# Antibody Fv variants against a Vibrio WGR domain-containing protein

The target was a WGR domain-containing protein from Vibrio.

Target sequence: MPRSDLDGLDISTIKFKMYHCNDNGSNKLWGYTCLGADTLVVYGAKGQKLNFYRKTHQSELLARNYIDKKVKEKMKKQYQFTQINCFSKNELRFATP

Starting Fv, with heavy chain (HC) and light chain (LC) each numbered sequentially: VH: QVQLQESGPGLVKPSETLSLTCTVSGFPIEENWWHWVRQAPGKGLEWLGVIPDKDYTYYNTPFTSRLTISVDTSKNQFSLKLSSVTAADTAVYYCARSYGRALDHWGQGTLVTVSS VL: EIVLTQSPDFQSVTPKEKVTITCRASQSVGSNLHWYQQKPDQSPKLLIKHASTLESGIPSRFSGSGSGTDFTLTINSLEAEDAATYYCQQSYNFPKTFGQGTKLEIK

Co-folded model of the target and the binder:
Amino acid sequence: MPRSDLDGLDISTIKFKMYHCNDNGSNKLWGYTCLGADTLVVYGAKGQKLNFYRKTHQSELLARNYIDKKVKEKMKKQYQFTQINCFSKNELRFATP
Amino acid sequence: QVQLQESGPGLVKPSETLSLTCTVSGFPIEENWWHWVRQAPGKGLEWLGVIPDKDYTYYNTPFTSRLTISVDTSKNQFSLKLSSVTAADTAVYYCARSYGRALDHWGQGTLVTVSS
Amino acid sequence: EIVLTQSPDFQSVTPKEKVTITCRASQSVGSNLHWYQQKPDQSPKLLIKHASTLESGIPSRFSGSGSGTDFTLTINSLEAEDAATYYCQQSYNFPKTFGQGTKLEIK
């Protein structure tokens, strides 16, 4: 089977809701978008390639519930909204299944 | 330039609800974390809570049943409601912003007196 | 809840002297500790963020050090305008907490 991370996606058109966290002076980034039953996530250190992953859920509702839980976890770690951003393929590091 | 301005009644009767608004200029409200901090006369600073997102708030433990922090993005304002007030709630109330965890911008503060 | 204990509560100091204020946290906060100055009838002002980073526009006579549980604010060669109350504040965890404050007066 082909790898599903970018299957059917033009990543450069995907708008991520981005958050940052300054923990002990270290800037971390995390961002997401929902596409139907899929959640797309980027994360990593500011100024470096970000890790990307895609997770497919059994329904759009389950995808939303997953992201709402993740946002709550990030808020507890004091991540703070900064901007909507798109990424080129070269800015991202993809995980293998 | 970011500016924060507290507004609301300076006198509130016991058992009623204290209601304050912070008007923000210079930043969109949704890009920052907005805090309320108070200071009783002659006392230290007491953190009340923060609203990172309209759907998420964090309150200091003694206030979890009485405190509501909310945001109005159309007016670029956030607000505080503290119910069932007593004389112990008399204080100067500050609104403040955090970015990168530190409270780097503060309003001028407004004194609220709880008295009959 | 993380309790921050400042020392001393009050200090009367001569201009040009070095002043040291300490803040002890009840558990480790890493470097997520900030210092504020509050002059009479004014709002608090951020001095030092993340234990040791001087905020823009703050005089270089102010410095901060420490990590974990023990933190120090230092004023090297005190100026008359430094008469104020100083607070430490941790941002490691909720709820955010302040130290009880240290009041400096000029002799």

All structures and outcomes here were computed, and none was tested experimentally.

## 1. LC positions 91 and 93

Substituting S to I at LC position 91 and N to D at LC position 93 gave a poorer predicted binder. LC S91 had made a backbone hydrogen bond to target Q78, which LC N93 only grazed. The mutant could not be placed reliably on the target, so contacts could not show which substitution was responsible. The starting Fv remained the parent sequence.

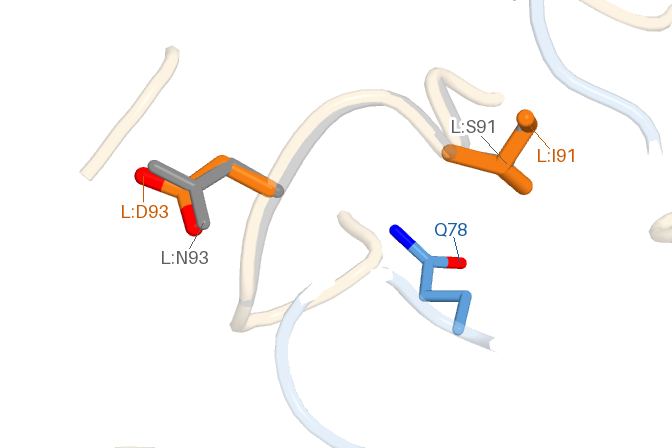
LC S to I at 91 and N to D at 93 are overlaid on the parent pose near target Q78, with old side chains gray, new ones orange and target residues blue. These views use one predicted model apiece and draw its polar contacts as dashes; a bond that most other predictions lack is treated as absent in the text.

## 2. HC position 100 and LC position 31

With G to E at HC position 100 and S to I at LC position 31, predicted binding was reduced. The backbone of HC G100 had hydrogen-bonded to target Q80, while LC S31 had both bonded to and rested against target N24. No dependable binding mode emerged to explain the decline, and the pair was dropped.

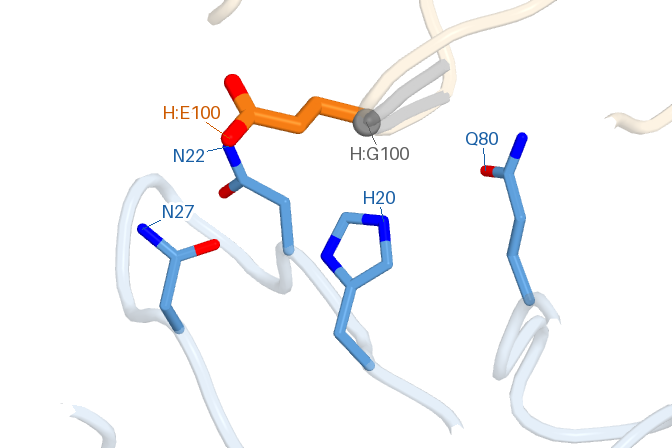
HC G to E at 100 is overlaid on the parent pose beside target H20, N22, N27 and Q80.

## 3. HC positions 31, 33 and 99

Three HC substitutions, E to D at position 31, W to F at position 33 and Y to D at position 99, were together expected to reduce affinity. In the parent sequence, HC E31 lay against target F81, HC W33 against target M75, Q78 and Q80, and HC Y99 against target H20 and Q80. Shrinking all three may have cost packing, although the mutant's placement was too uncertain to tell. None was kept.

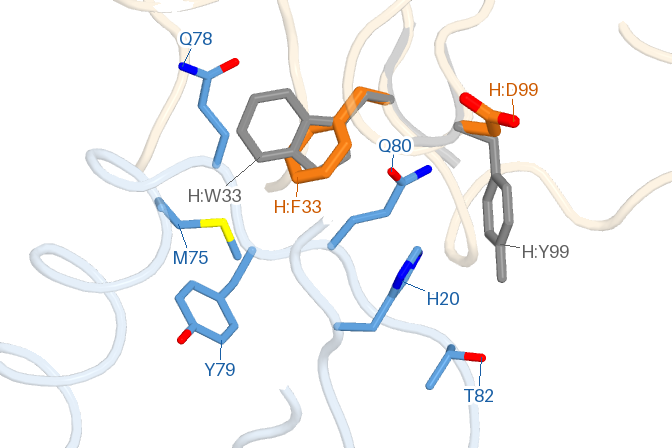
HC W to F at 33 and Y to D at 99 are overlaid on the parent pose near target H20, M75, Q78 and Q80.

## 4. HC position 32

Substituting N to Y at HC position 32 left predicted binding essentially unchanged. Both side chains only brushed target Q80, so the ring apparently found little to do. Nearby, HC Y99 picked up contact with target T82 without evident benefit, and the parent sequence stayed as it was.

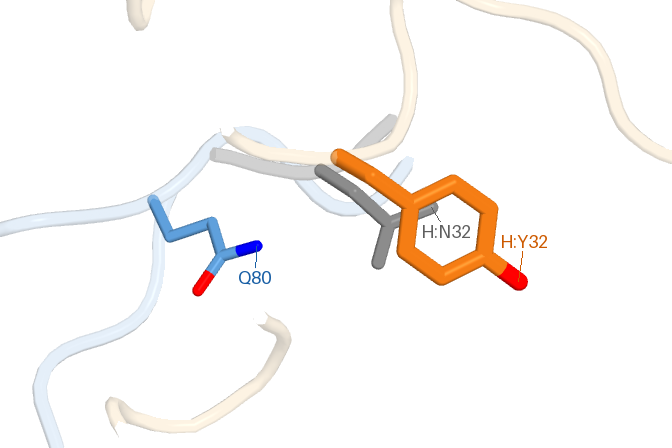
HC N to Y at 32 is shown with target Q80.

## 5. HC position 100 and LC position 92

The mutant combining G to R at HC position 100 with Y to W at LC position 92 was inferior by the score. Both original residues had hydrogen-bonded through their backbones, to target Q80 and Q78 respectively. The bulkier pair yielded no trustworthy model of the complex, leaving the cause open, and was set aside.

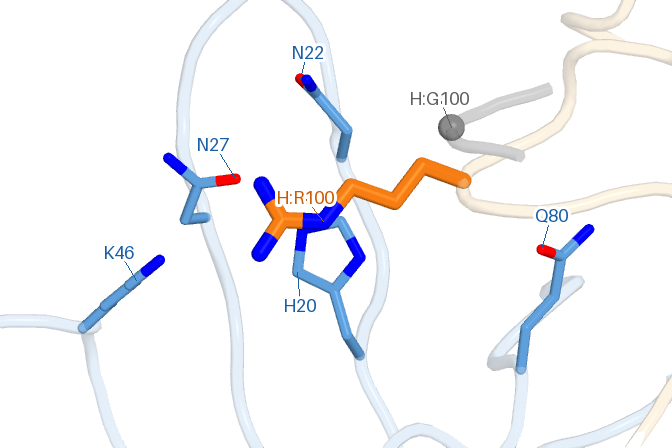
HC G to R at 100 is shown with target H20, N22, N27, K46 and Q80.

## 6. HC position 100

On its own, G to L at HC position 100 produced a better predicted binder. This CDR-H3 residue kept its backbone hydrogen bond to target Q80 and now also packed against target H20. Among other shifts, HC Y99 traded contact with target H20 for target T82, and LC S31 gained a hydrogen bond to the backbone of target G25.

Glycine has no side chain, so leucine probably helped by laying nonpolar surface against the histidine ring. The charged residues tried here earlier may have suited that surface less well, but each had come with a second substitution. This mutant became the parent sequence.

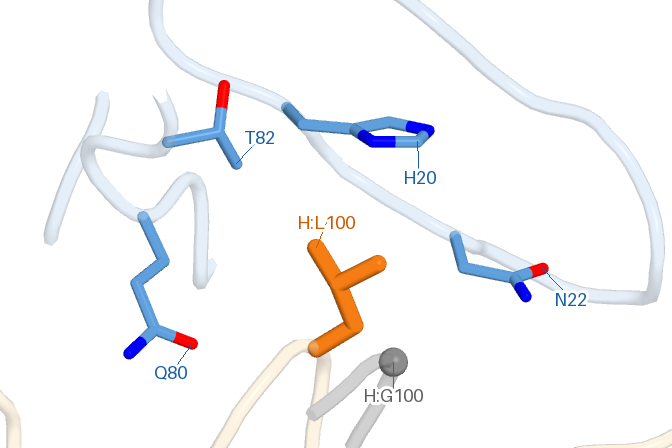
HC G to L at 100 is shown with target H20, N22, Q80 and T82.

## 7. LC position 96

The substitution K to Y at LC position 96 was expected to enhance affinity. Lysine at this CDR-L3 site had hydrogen-bonded to target Q78. Tyrosine did so too and also packed against it, suggesting an advantage in pairing a polar tip with a broad, rigid ring. LC Y96 was carried forward.

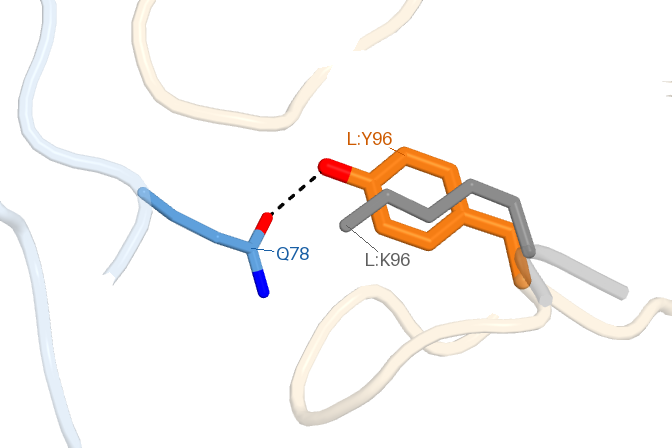
LC K to Y at 96 is shown with target Q78.

## 8. HC position 101 and LC position 96

For R to L at HC position 101 with Y to H at LC position 96, the predicted effect was strongly negative. HC R101 had hydrogen-bonded to the backbone of target N22 and lain along target D23 and Q78, while LC Y96 also held target Q78. Leucine lacks arginine's charge and side-chain donors, and histidine has less reach than tyrosine. Disturbing two partners of one glutamine may explain the large drop, but no reliable pose was available to check. The mutant was discarded.

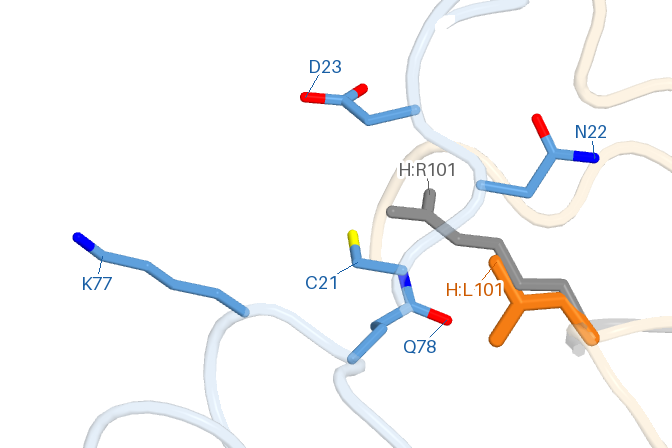
HC R to L at 101 is overlaid on the parent pose near target N22, D23, K77 and Q78.

## 9. HC position 101 and LC positions 93 and 94

Combining R to G at HC position 101, N to L at LC position 93 and F to W at LC position 94 reduced predicted binding. Glycine gave up the arginine's contacts with target N22, D23 and Q78, whereas the new LC residues met target Q78 much as before. The backbone hydrogen bonds from LC S91 and Y92 to target Q78 also disappeared. Losing arginine was the likeliest cause, though it was not tested alone. The parent sequence was retained.

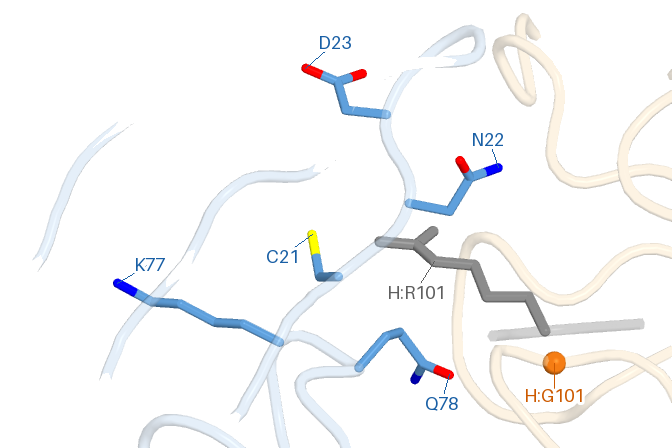
HC R to G at 101 is shown with target C21, N22, D23, K77 and Q78.

## 10. LC position 96

With Y to R at LC position 96, the Fv was a poorer predicted binder. Like the earlier lysine, arginine hydrogen-bonded to target Q78 without packing against it. LC S91 also lost its bond to that glutamine, and HC W33 its contact with target M75. The comparison suggested that the ring supplied something a flexible, positively charged side chain could not, and tyrosine stayed.

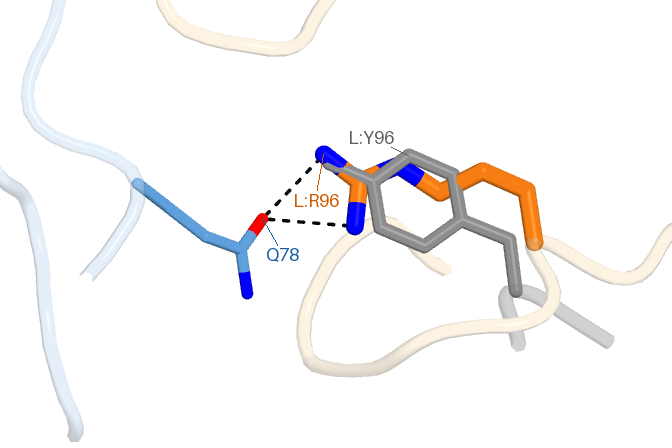
LC Y to R at 96 is shown with target Q78.

## 11. HC position 53 and LC position 92

The mutant with D to S at HC position 53 and Y to K at LC position 92 was superior by the score. HC S53 touched target M75, as aspartate had. LC K92 preserved the backbone hydrogen bond to target Q78 and added a salt bridge to target D23. LC N32 also gained a hydrogen bond to target D23, while LC H50 lost one to target N22. Charge pairing was a plausible explanation, but the two substitutions were never separated. Both entered the parent sequence.

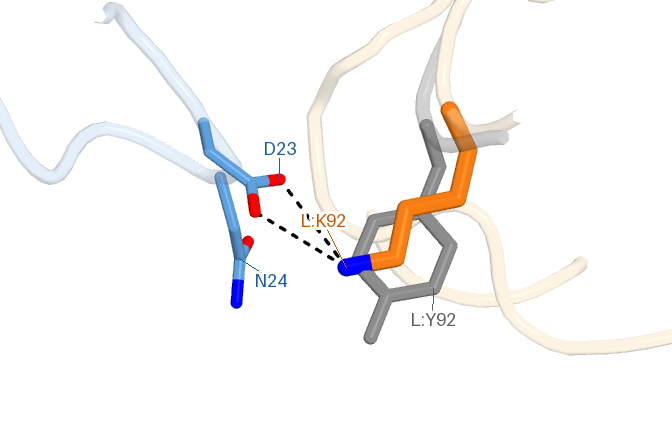
LC Y to K at 92 is shown with target D23 and N24.

## 12. HC position 33

Taken alone, W to F at HC position 33 had a negative predicted effect. Tryptophan had spanned target M75, Q78 and Q80. Phenylalanine kept both glutamine contacts but touched target Y79 in place of M75. The larger indole was probably needed to reach from the target's strand to the methionine on its helix, and HC W33 was kept.

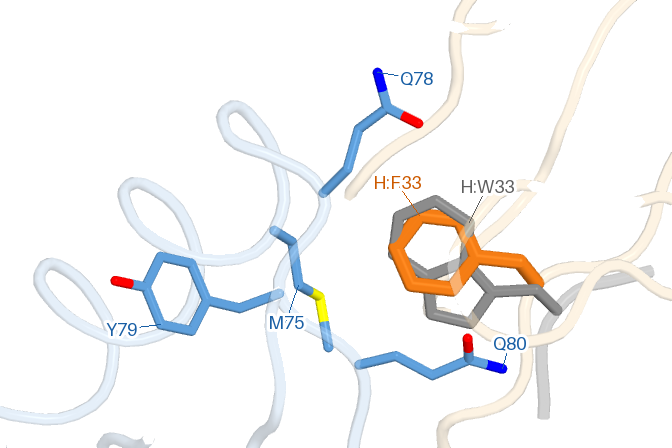
HC W to F at 33 is shown with target M75, Q78, Y79 and Q80.

## 13. LC position 91

After S to G at LC position 91, predicted binding was about the same. The hydrogen bond to target Q78 came from the backbone and survived, which probably explained the tolerance. Other contacts shifted with little net effect, including loss of the salt bridge between HC R101 and target D23. The parent sequence kept its serine.

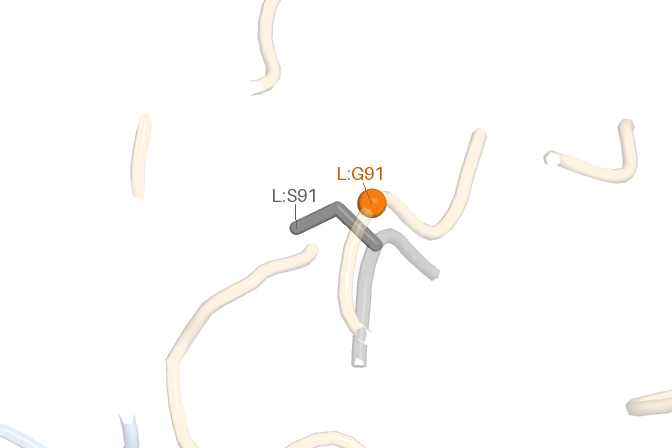
LC S to G at 91 is shown, with no target residue near enough to draw.

## 14. HC positions 31, 98 and 99

The HC substitutions E to I at position 31, S to N at position 98 and Y to N at position 99 together improved predicted binding. HC I31 lacked the glutamate's salt bridge to target K17 but packed against target T82 as well as F81. HC N98 supplemented its backbone bond to target Q80 with a side-chain hydrogen bond, whereas HC N99 left target T82 and only skimmed Q80.

The unchanged HC N32 now hydrogen-bonded to target Q80 and paired backbone to backbone with target F81. LC H50 regained its bond to target N22, and LC K92 lost its salt bridge. A closer fit along the target's strand may have outweighed the losses, though no single substitution could be credited. All three were carried forward.

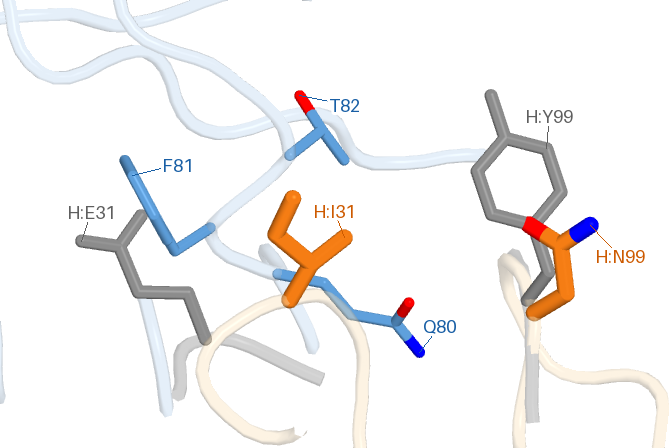
HC E to I at 31 and Y to N at 99 are shown near target Q80, F81 and T82, with the previous binder overlaid on the mutant's pose.

## 15. LC positions 32 and 96

Substituting N to Q at LC position 32 and Y to T at LC position 96 was expected to reduce affinity. LC N32 had hydrogen-bonded to target D23 and the backbone of target N24, but the longer glutamine bonded to the backbone of target N22 instead. LC T96, probably too short to reach target Q78, made no consistent contact. HC R101 also lost its hold on target D23. Either substitution could have contributed, and neither was kept.

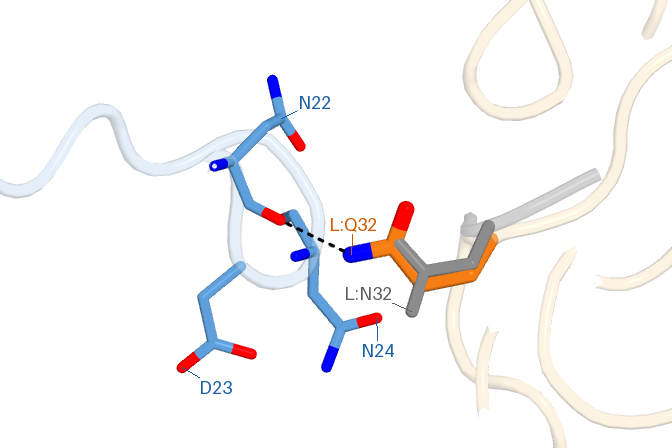
LC N to Q at 32 is shown with target N22, D23 and N24.

## The resulting design and the target's preferences

Mutant 14 was the best overall, and a far better predicted binder than the start. It had acquired HC I31, S53, N98, N99 and L100, together with LC K92 and Y96, and its interface was modelled with confidence.

Final sequence: VH: QVQLQESGPGLVKPSETLSLTCTVSGFPIEINWWHWVRQAPGKGLEWLGVIPSKDYTYYNTPFTSRLTISVDTSKNQFSLKLSSVTAADTAVYYCARNNLRALDHWGQGTLVTVSS VL: EIVLTQSPDFQSVTPKEKVTITCRASQSVGSNLHWYQQKPDQSPKLLIKHASTLESGIPSRFSGSGSGTDFTLTINSLEAEDAATYYCQQSKNFPYTFGQGTKLEIK

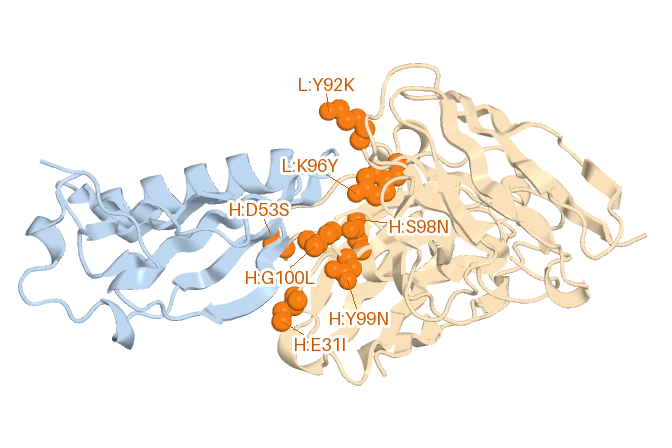
The whole final complex is shown with the target pale blue, the binder pale orange and side chains that differ from the start as orange spheres.

The predictions favored surrounding target Q78 with both packing and hydrogen bonds. Tyrosine at LC 96 supplied both, supported by LC F94, HC R101 and the backbones of LC 91 and 92. A large aromatic side chain at HC 33 linked this site to target M75, which HC Y56 also covered.

Along the target's strands, the predictions favored nonpolar leucine at HC 100 against target H20. They also favored, as a group, isoleucine at HC 31 beside target F81 and T82 and asparagines at HC 32, 98 and 99 near target Q80. The polar stretch from target N22 to G25 was best served by arginine at HC 101 and the hydrogen-bonding LC S31, N32 and H50.

The clearest choices to avoid were phenylalanine at HC 33 and lysine or arginine at LC 96. Evidence from combined substitutions also argued, less directly, against removing HC R101, placing a charge at HC 100, enlarging LC 91, lengthening LC 32 or shortening LC 96.